The binder covered a surface of a MOSC domain-containing protein from an unclassified Pseudoalteromonas, made up of a glycine- and proline-containing loop, an adjoining strand, two short helical stretches and several basic side chains. The design was a 72-residue minibinder that presented two helices and an acidic tail to this surface. All structures and changes in binding described here were predicted, and none was measured.

Target sequence: MAVLCAIGFKHLKGGPIFEADKAKVTKAEGVNLGLPRKPSNRQVTILSLEQWLEACSALNITLPWFTRRANLLVSGIEFNAGHIGKVINIGDLQLLVTGETEPCYKMDWVHPGLSAALNCYFRAGVTCKVINNANIEVGNAMHITEQLSLF

Starting binder sequence: MTEEELKEIAEETLKGLWLSQLSLEIFARKMDMSPEDKAALYEIIYEVEEAYEKYDAIVEKYFGNDDDDDAD

Co-folded model of the target and the binder:
């Protein structure tokens, strides 16, 4: 069963990551706790705990999940290309999966080879666009459904 | 000293600032400390991030560093 494990946000561009137990997520601003993110294909990023651990294990290292600086951490799912175009549901929140997250070269500053280890098998997570306004809370169940095509 | 050697020095400095922020974040989250000390530590983290951003802007102006913050 997939669940929301953490919500990450920052007050400053490039600044430290903070965690919250709850957040409002909106179409206009994304995760509405710190710096807003306007609508885009990379409005909200989601990291799978299992896939983060796979990348670290490939290099025999241990690093906290917020090293990747994603907005949401989930467990109980491994992302793949088949999820692109589908809807991630977290509680009442709906997120359109728009693609695979490309890891930043700065991951190699943390450890040689980390960017490459993340840049495959969706280990760096997925990019999303917000479909509706909703509140989320750590522990919310998560599941993936088909996008309802209107046209 | 060559232009390439100067660019390398600048990039090593940027790397050091960015990694220092991450190390301080880890310390702040893992160390049991008073609320006052934790607040002070986060102020230090913000100062390091600000120094990184300012220096990166200077380096980009002279060396054309193409940094994508959305990819982290």
């Amino acid at each position: 069963m997939a669940v929301l494990c953490a919500i990450g946000f920052k007050h400053l561009k490039g600044g430290p990551i903070f965690e919250a137990d709850k957040a409002k997520v909106t179409k206009a601003e994304g995760v509405n706790l710190g710096l807003p993110r306007k609508p885009s294909n990379r409005q909200v990023t989601i990291l799978s705990l299992e896939q983060w651990l796979e990348a670290c294990s490939a290099l025999n290292i241990t690093l906290p999940w917020f090293t990747r600086r994603a907005n949401l951490l989930v467990s109980g799912i491994e992302f793949n290309a088949g999820h692109i175009g589908k809807v991630i549901n977290i509680g009442d929140l709906q997120l359109l999966v728009t693609g695979e997250t490309e890891p930043c070269y700065k991951m190699d500053w943390v450890h040689p080879g980390l960017s490459a280890a993340l840049n495959c098998y969706f280990r760096a997570g997925v990019t999303c666009k917000v479909i509706n306004n909703a509140n989320i809370e750590v522990g919310n169940a998560m599941h993936i459904t088909e996008q309802l095509s209107l046209f | 000293m060559t232009e390439e050697e100067l660019k390398e020095i600048a990039e090593e400095t940027l790397k050091g600032l960015w990694l220092s922020q991450l190390s301080l974040e880890i310390f702040a989250r893992k160390m049991d400390m008073s609320p006052e000390d934790k607040a002070a530590l986060y102020e230090i983290i913000y100062e390091v991030e600000e120094a990184y951003e300012k220096y990166d802007a200077i380096v980009e102006k002279y060396f054309g560093n193409d940094d994508d913050d959305d990819a982290d």

Each mutant was made from, and compared with, the working design, meaning the best sequence up to that point. Substitutions always refer to the binder, and residues of the target are marked as such.

In the calculation, p.Gln21Leu + p.Leu22Gln appeared to compromise binding. In the first helix, Gln21 had hydrogen-bonded to the backbone of target Gly14, and Leu22 had rested against target Thr67 and Val110. The mutant could not be placed with confidence. Leucine cannot make that hydrogen bond and glutamine is a polar replacement for a hydrophobic contact, so either change may have been responsible.

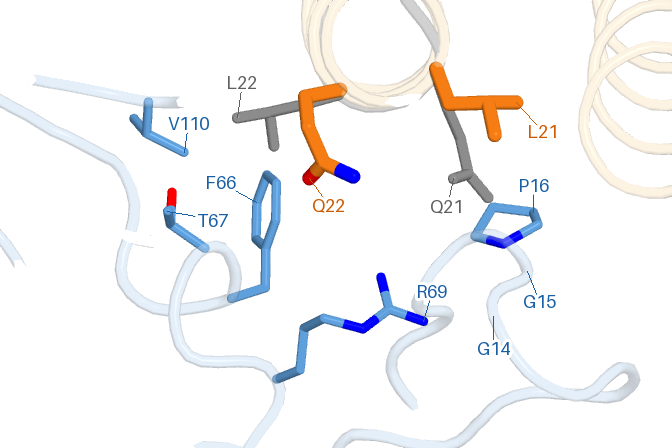
The p.Gln21Leu + p.Leu22Gln site near target Gly14, Thr67 and Val110, with old side chains in gray, new ones in orange and target residues in blue. Dashes in these pictures mark polar contacts in a single prediction; a bond that most other predictions lack is treated as absent in the text.

For p.Trp18Phe + p.Tyr52Phe + p.Ala71Asp, predicted affinity did not depart from that of the working design, which was retained. Phe18 in the first helix preserved the tryptophan's contacts with target Lys106, Trp109 and Val110. In the second helix, Phe52 lost the tyrosine's hydrogen bond to target Lys106 but lay against that residue and target Trp109. In the tail, Asp71 exchanged contacts with target Arg42 and Cys104 for salt bridges to target Lys10 and Arg69. Gains and losses may have cancelled.

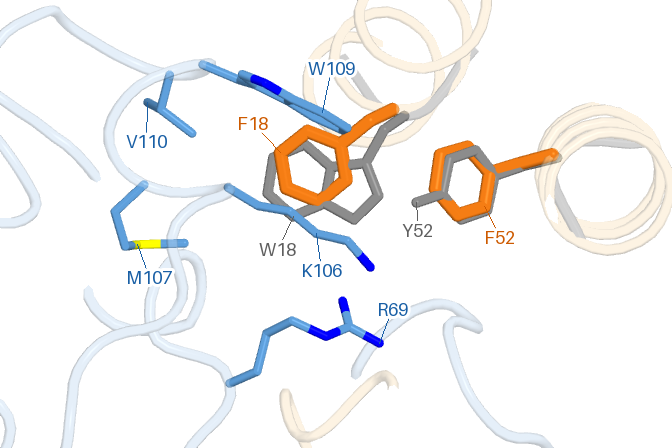
p.Trp18Phe and p.Tyr52Phe beside target Lys106, Trp109 and Val110.

Once p.Asp70Glu was made, the binder was expected to grip the target about as tightly as before, and the substitution was not kept. The longer tail residue only grazed target Lys13 and Arg37, whereas Asp70 had formed a salt bridge with the latter. Ala71 also left target Cys104. These tail contacts seemed to contribute little.

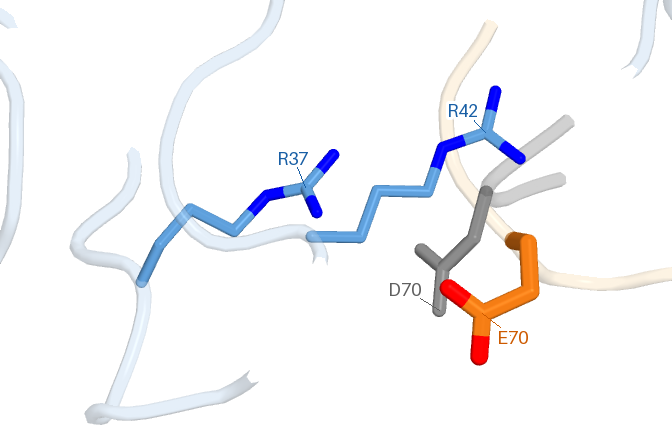
p.Asp70Glu with target Arg37 and Arg42.

With p.Arg29Met + p.Asp72Gln in the sequence, computed affinity was essentially unchanged, and the working design stood. Met29 in the first helix stayed against target Phe66 but lost the arginine's salt bridge to target Glu19 and hydrogen bond to the backbone of target Ile17. The terminal residue let go of target Arg68 and Arg69, and Gln21 lost its bond to target Gly14. The contacts did not explain why these losses were tolerated.

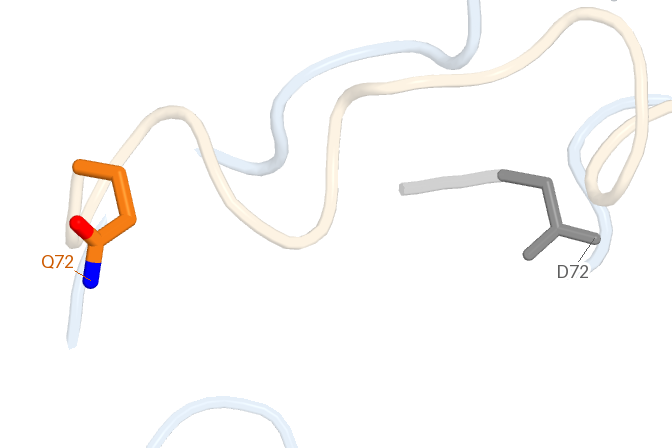
p.Asp72Gln, with the old binder superposed on the new pose and no target residue near enough to be drawn.

Modelled binding suffered severely with p.Lys15Trp + p.Trp18Asp + p.Leu22Gln, and no reliable pose emerged. The original residues ran along one face of the first helix and together covered target Trp109, Val110, Lys106 and Thr67. Placing charged and polar groups in this largely hydrophobic contact was a likely cause, although the substitutions could not be assessed separately.

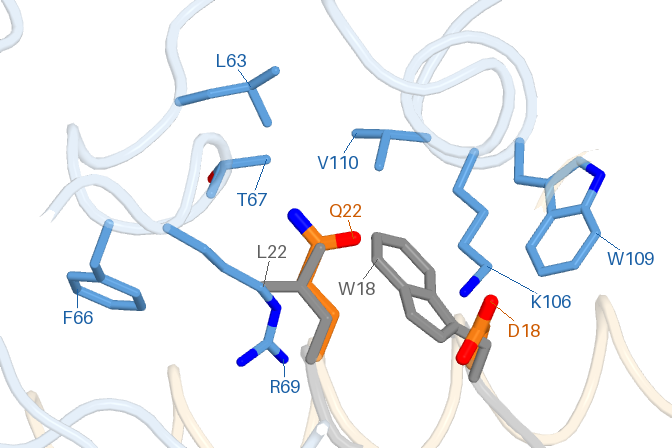
p.Trp18Asp and p.Leu22Gln near target Thr67, Trp109 and Val110, with the mutant superposed on the earlier pose.

The combination p.Tyr52Gln + p.Asp67Tyr + p.Asp70Ser appeared to weaken predicted binding. Tyr52 had hydrogen-bonded to target Lys106, while Asp67 and Asp70 in the tail had paired with target Lys106 and Arg37, respectively. The mutant's position was uncertain, so its contacts could not be read. It lacked both an aromatic ring at position 52 and acidic groups suited to this basic region.

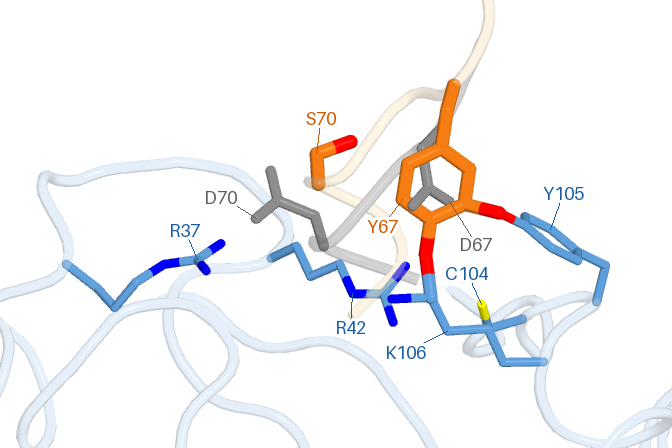
p.Asp67Tyr and p.Asp70Ser near target Arg37, Tyr105 and Lys106.

For p.Trp18Glu alone, predicted affinity showed a large decline from the working design, and the binder had no dependable placement. The indole had lain against target Lys106, Trp109 and Val110. Glutamate offers little nonpolar surface and is costly to shield from water. Together with the aspartate and phenylalanine mutants, this suggested that the site needed a hydrophobic ring more than a partner for the lysine's charge.

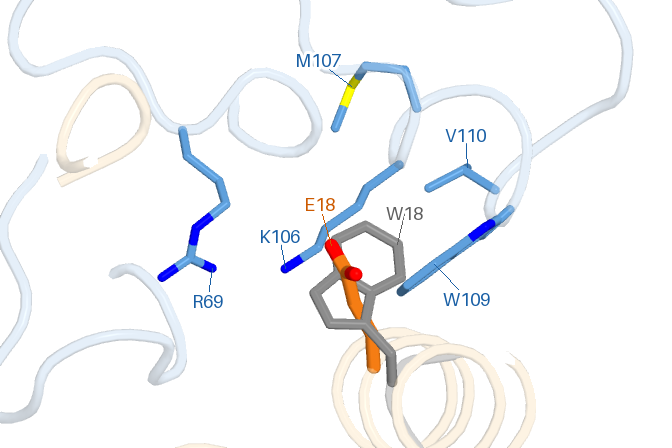
p.Trp18Glu with target Arg69, Lys106, Trp109 and Val110.

Once p.Tyr52Ile + p.Asp69Trp was introduced, the binder was predicted to hold the target more loosely, again without a trustworthy pose. Tyr52 had bonded to target Lys106, whereas Asp69 in the tail had no stable partner. Phenylalanine at position 52 had been tolerated while glutamine and isoleucine appeared in poorer mutants, hinting that the ring mattered, but none was tested alone.

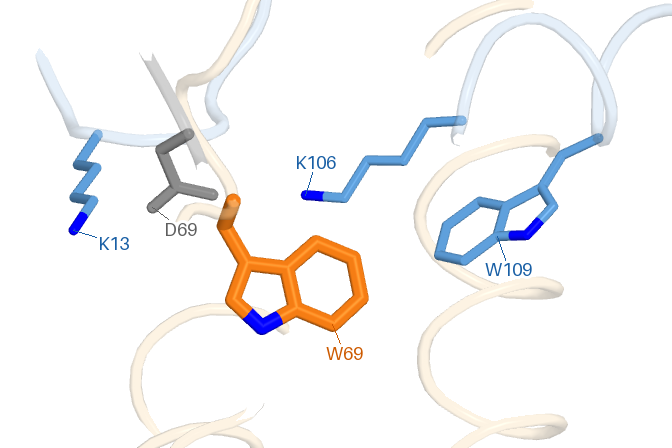
p.Asp69Trp near target Lys13, Lys106 and Trp109.

With p.Leu22Ile in the sequence, computed affinity was lower and the binding mode was unresolved. Leu22 had fitted against target Thr67 and Val110. Isoleucine is similarly hydrophobic but branches closer to the backbone and favors helices less, so shape probably mattered here as well as nonpolar character.

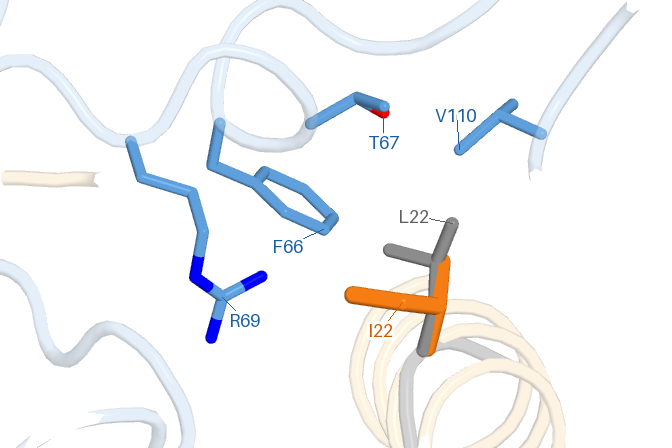
p.Leu22Ile with target Phe66, Thr67 and Val110.

Modelled binding improved with p.Glu25Met + p.Ala28Tyr + p.Ala71Asp, and this mutant became the working design. In the first helix, Glu25 had bonded to the backbone of target Ile17 and paired with target Arg69. Met25 instead nestled against target Pro16, Phe18 and Phe66, and Leu22 also reached target Phe66. Asp71 now paired with target Arg69, while Tyr28, like the alanine, made no lasting contact. Some contacts were lost, including the bond from Gln21 to target Gly14. A flexible nonpolar side chain plausibly suited the aromatic patch, but no mutant isolated its contribution.

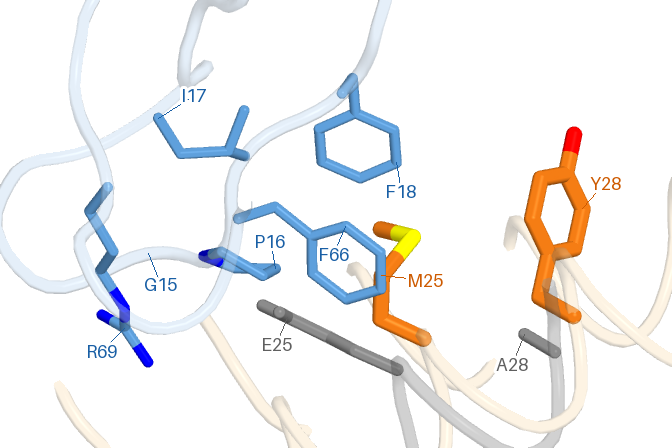
p.Glu25Met and p.Ala28Tyr with target Pro16, Phe18, Phe66 and Arg69.

In the calculation, p.Trp18Phe + p.Glu49Asp appeared to boost binding, and both substitutions were carried forward. The binder's Phe18 remained against target Arg69, Lys106 and Trp109 but no longer reached target Met107 or Val110. In the second helix, Asp49 still met target Leu12 and Pro16 but gave up the glutamate's contact with target Gly15 and its bond to the backbone of target Leu12. The contacts alone did not account for the gain, though smaller side chains may have eased the fit.

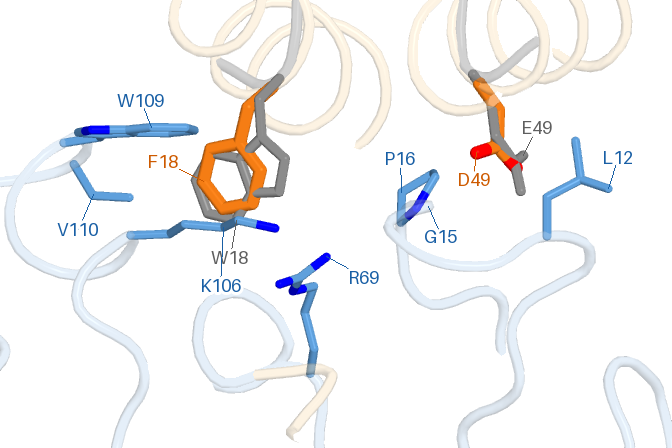
p.Trp18Phe and p.Glu49Asp with target Leu12, Pro16, Lys106 and Trp109.

For p.Arg29Asn, predicted affinity declined from the working design. Asn29 still touched target Phe66 but no longer engaged target Ile17 or Glu19, and several salt bridges in the tail rearranged. Methionine had lost the same polar bonds without apparent cost in an earlier background, so the arginine's long aliphatic portion may have mattered alongside its charge.

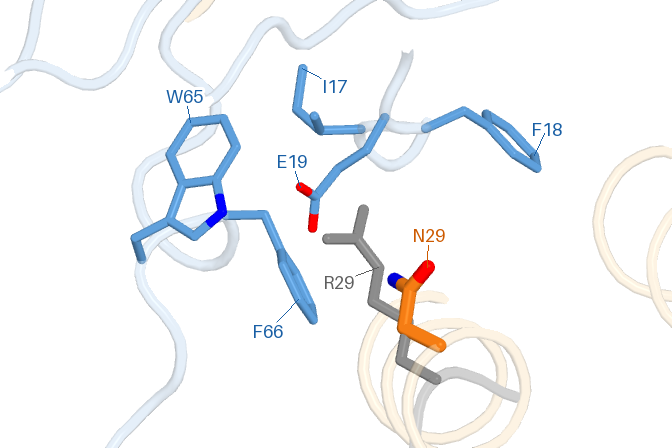
p.Arg29Asn with target Ile17, Glu19 and Phe66.

Once p.Asp49Gly was made, the binder was expected to grip the target more tightly, and this mutant became the working design. Asp49 had pressed against target Leu12 and Pro16, whereas glycine only brushed that loop. Gln21 regained its bond to target Gly14, Ile45 met target Pro16 and Tyr46 met target Leu12, although Met25 left target Pro16 and Tyr42 lost a bond to target His11. Removing a charged side chain probably let the loop settle against the helices, outweighing glycine's poor helix propensity.

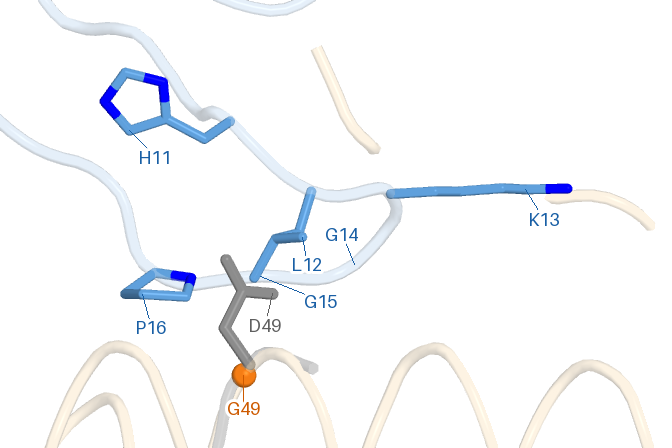
p.Asp49Gly with the target loop from His11 to Pro16.

With p.Gln21Glu in the sequence, computed affinity was lower. Glu21 stayed against target Gly15 and Pro16 and gained a salt bridge to target Arg69, but lost the hydrogen bond to the backbone of target Gly14. An amide can donate to a backbone carbonyl and a carboxylate cannot, and the new ion pair apparently did not compensate.

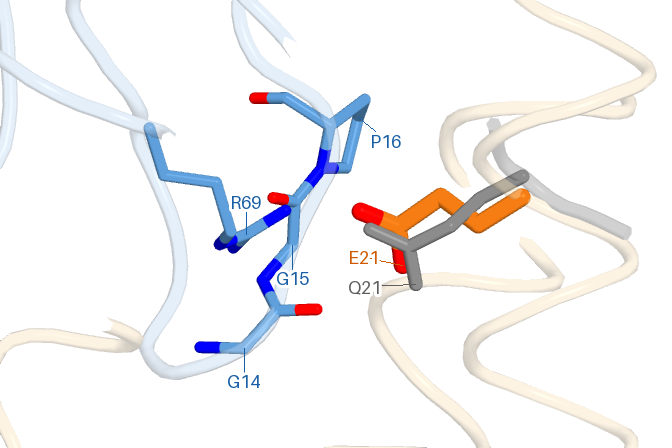
p.Gln21Glu with target Gly14, Gly15, Pro16 and Arg69.

Modelled binding was unaffected by p.Asp69Ser, which was not adopted. Neither side chain engaged the target consistently, as expected of a solvent-exposed position in the tail.

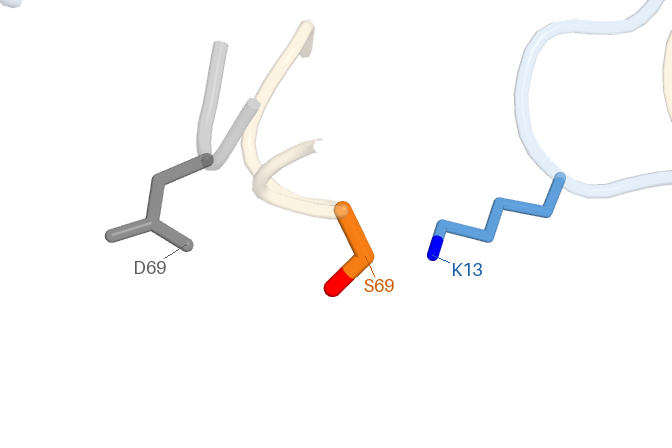
p.Asp69Ser near target Lys13, with the old binder superposed on the new pose.

The pair p.Gln21Glu + p.Arg29Asn appeared to compromise predicted binding, as each substitution had separately. The links to target Gly14, Ile17 and Glu19 were lost, and this time Glu21 formed no salt bridge. Glu53 in the second helix also released target Leu12 and Lys13. Restored contacts from Met25 to target Pro16 and from Tyr42 to target His11 seemed insufficient to offset this.

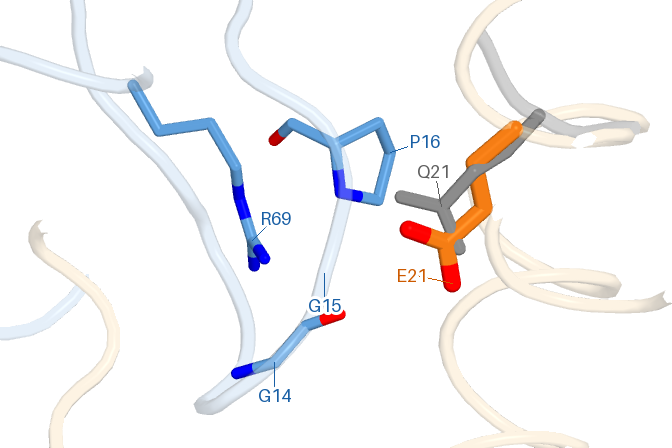
p.Gln21Glu with target Gly14, Gly15, Pro16 and Arg69.

For p.Glu50Asn + p.Asp70Glu + p.Asp71Tyr, predicted affinity fell below that of the working design. Asn50 in the second helix largely withdrew from target Leu12, while Glu70 stayed by target Arg42 and added target Cys104. Tyr71 lay against target Arg69, Cys104 and Lys106, hydrogen-bonding to the lysine, but forfeited the aspartate's salt bridges to target Lys10 and Arg69 and its bond to target Gly14. Lost charge pairing was a plausible cause, though it was not isolated.

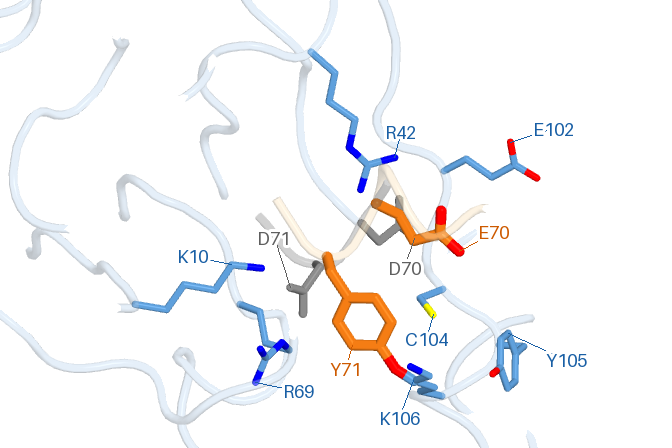
p.Asp71Tyr and p.Asp70Glu with target Lys10, Arg42, Arg69, Cys104 and Lys106.

The best design overall carried p.Trp18Phe + p.Glu25Met + p.Ala28Tyr + p.Glu49Gly + p.Ala71Asp. It was predicted to bind far better than the starting design, with a confidently modelled interface.

Final binder sequence: MTEEELKEIAEETLKGLFLSQLSLMIFYRKMDMSPEDKAALYEIIYEVGEAYEKYDAIVEKYFGNDDDDDDD

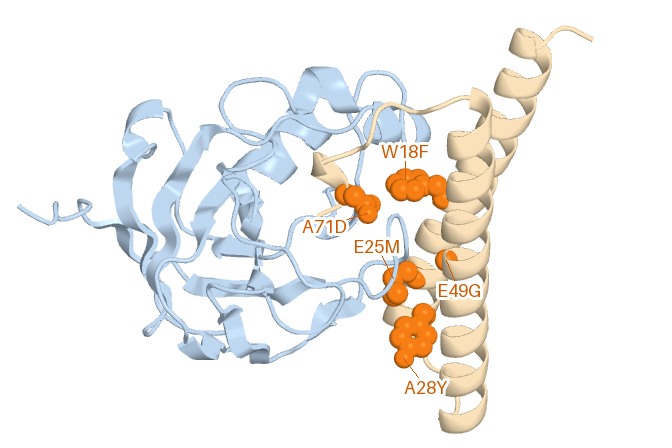
The final complex, with the target in pale blue, the binder in pale orange and side chains that differ from the start as orange spheres.

Overall, the predictions favored a hydrophobic face on the binder's first helix, with an aromatic ring at position 18 against target Lys106 and Trp109, leucine at 22 against target Phe66, Thr67 and Val110, and probably methionine at 25 against target Phe18 and Phe66. They favored glutamine at 21 to bond to the backbone of target Gly14, and a long side chain at 29, where arginine also reached target Ile17 and Glu19. On the second helix, they favored glycine at 49 to leave room for the target loop and, less certainly, an aromatic residue at 52. In the tail, an acid at 71 facing target Lys10 and Arg69 seemed useful, while conservative or small polar changes at 69 and 70 mattered little. The predictions disfavored acids at 18 and 21, isoleucine or probably a polar residue at 22, the short asparagine at 29, and an acidic side chain crowding the loop at 49.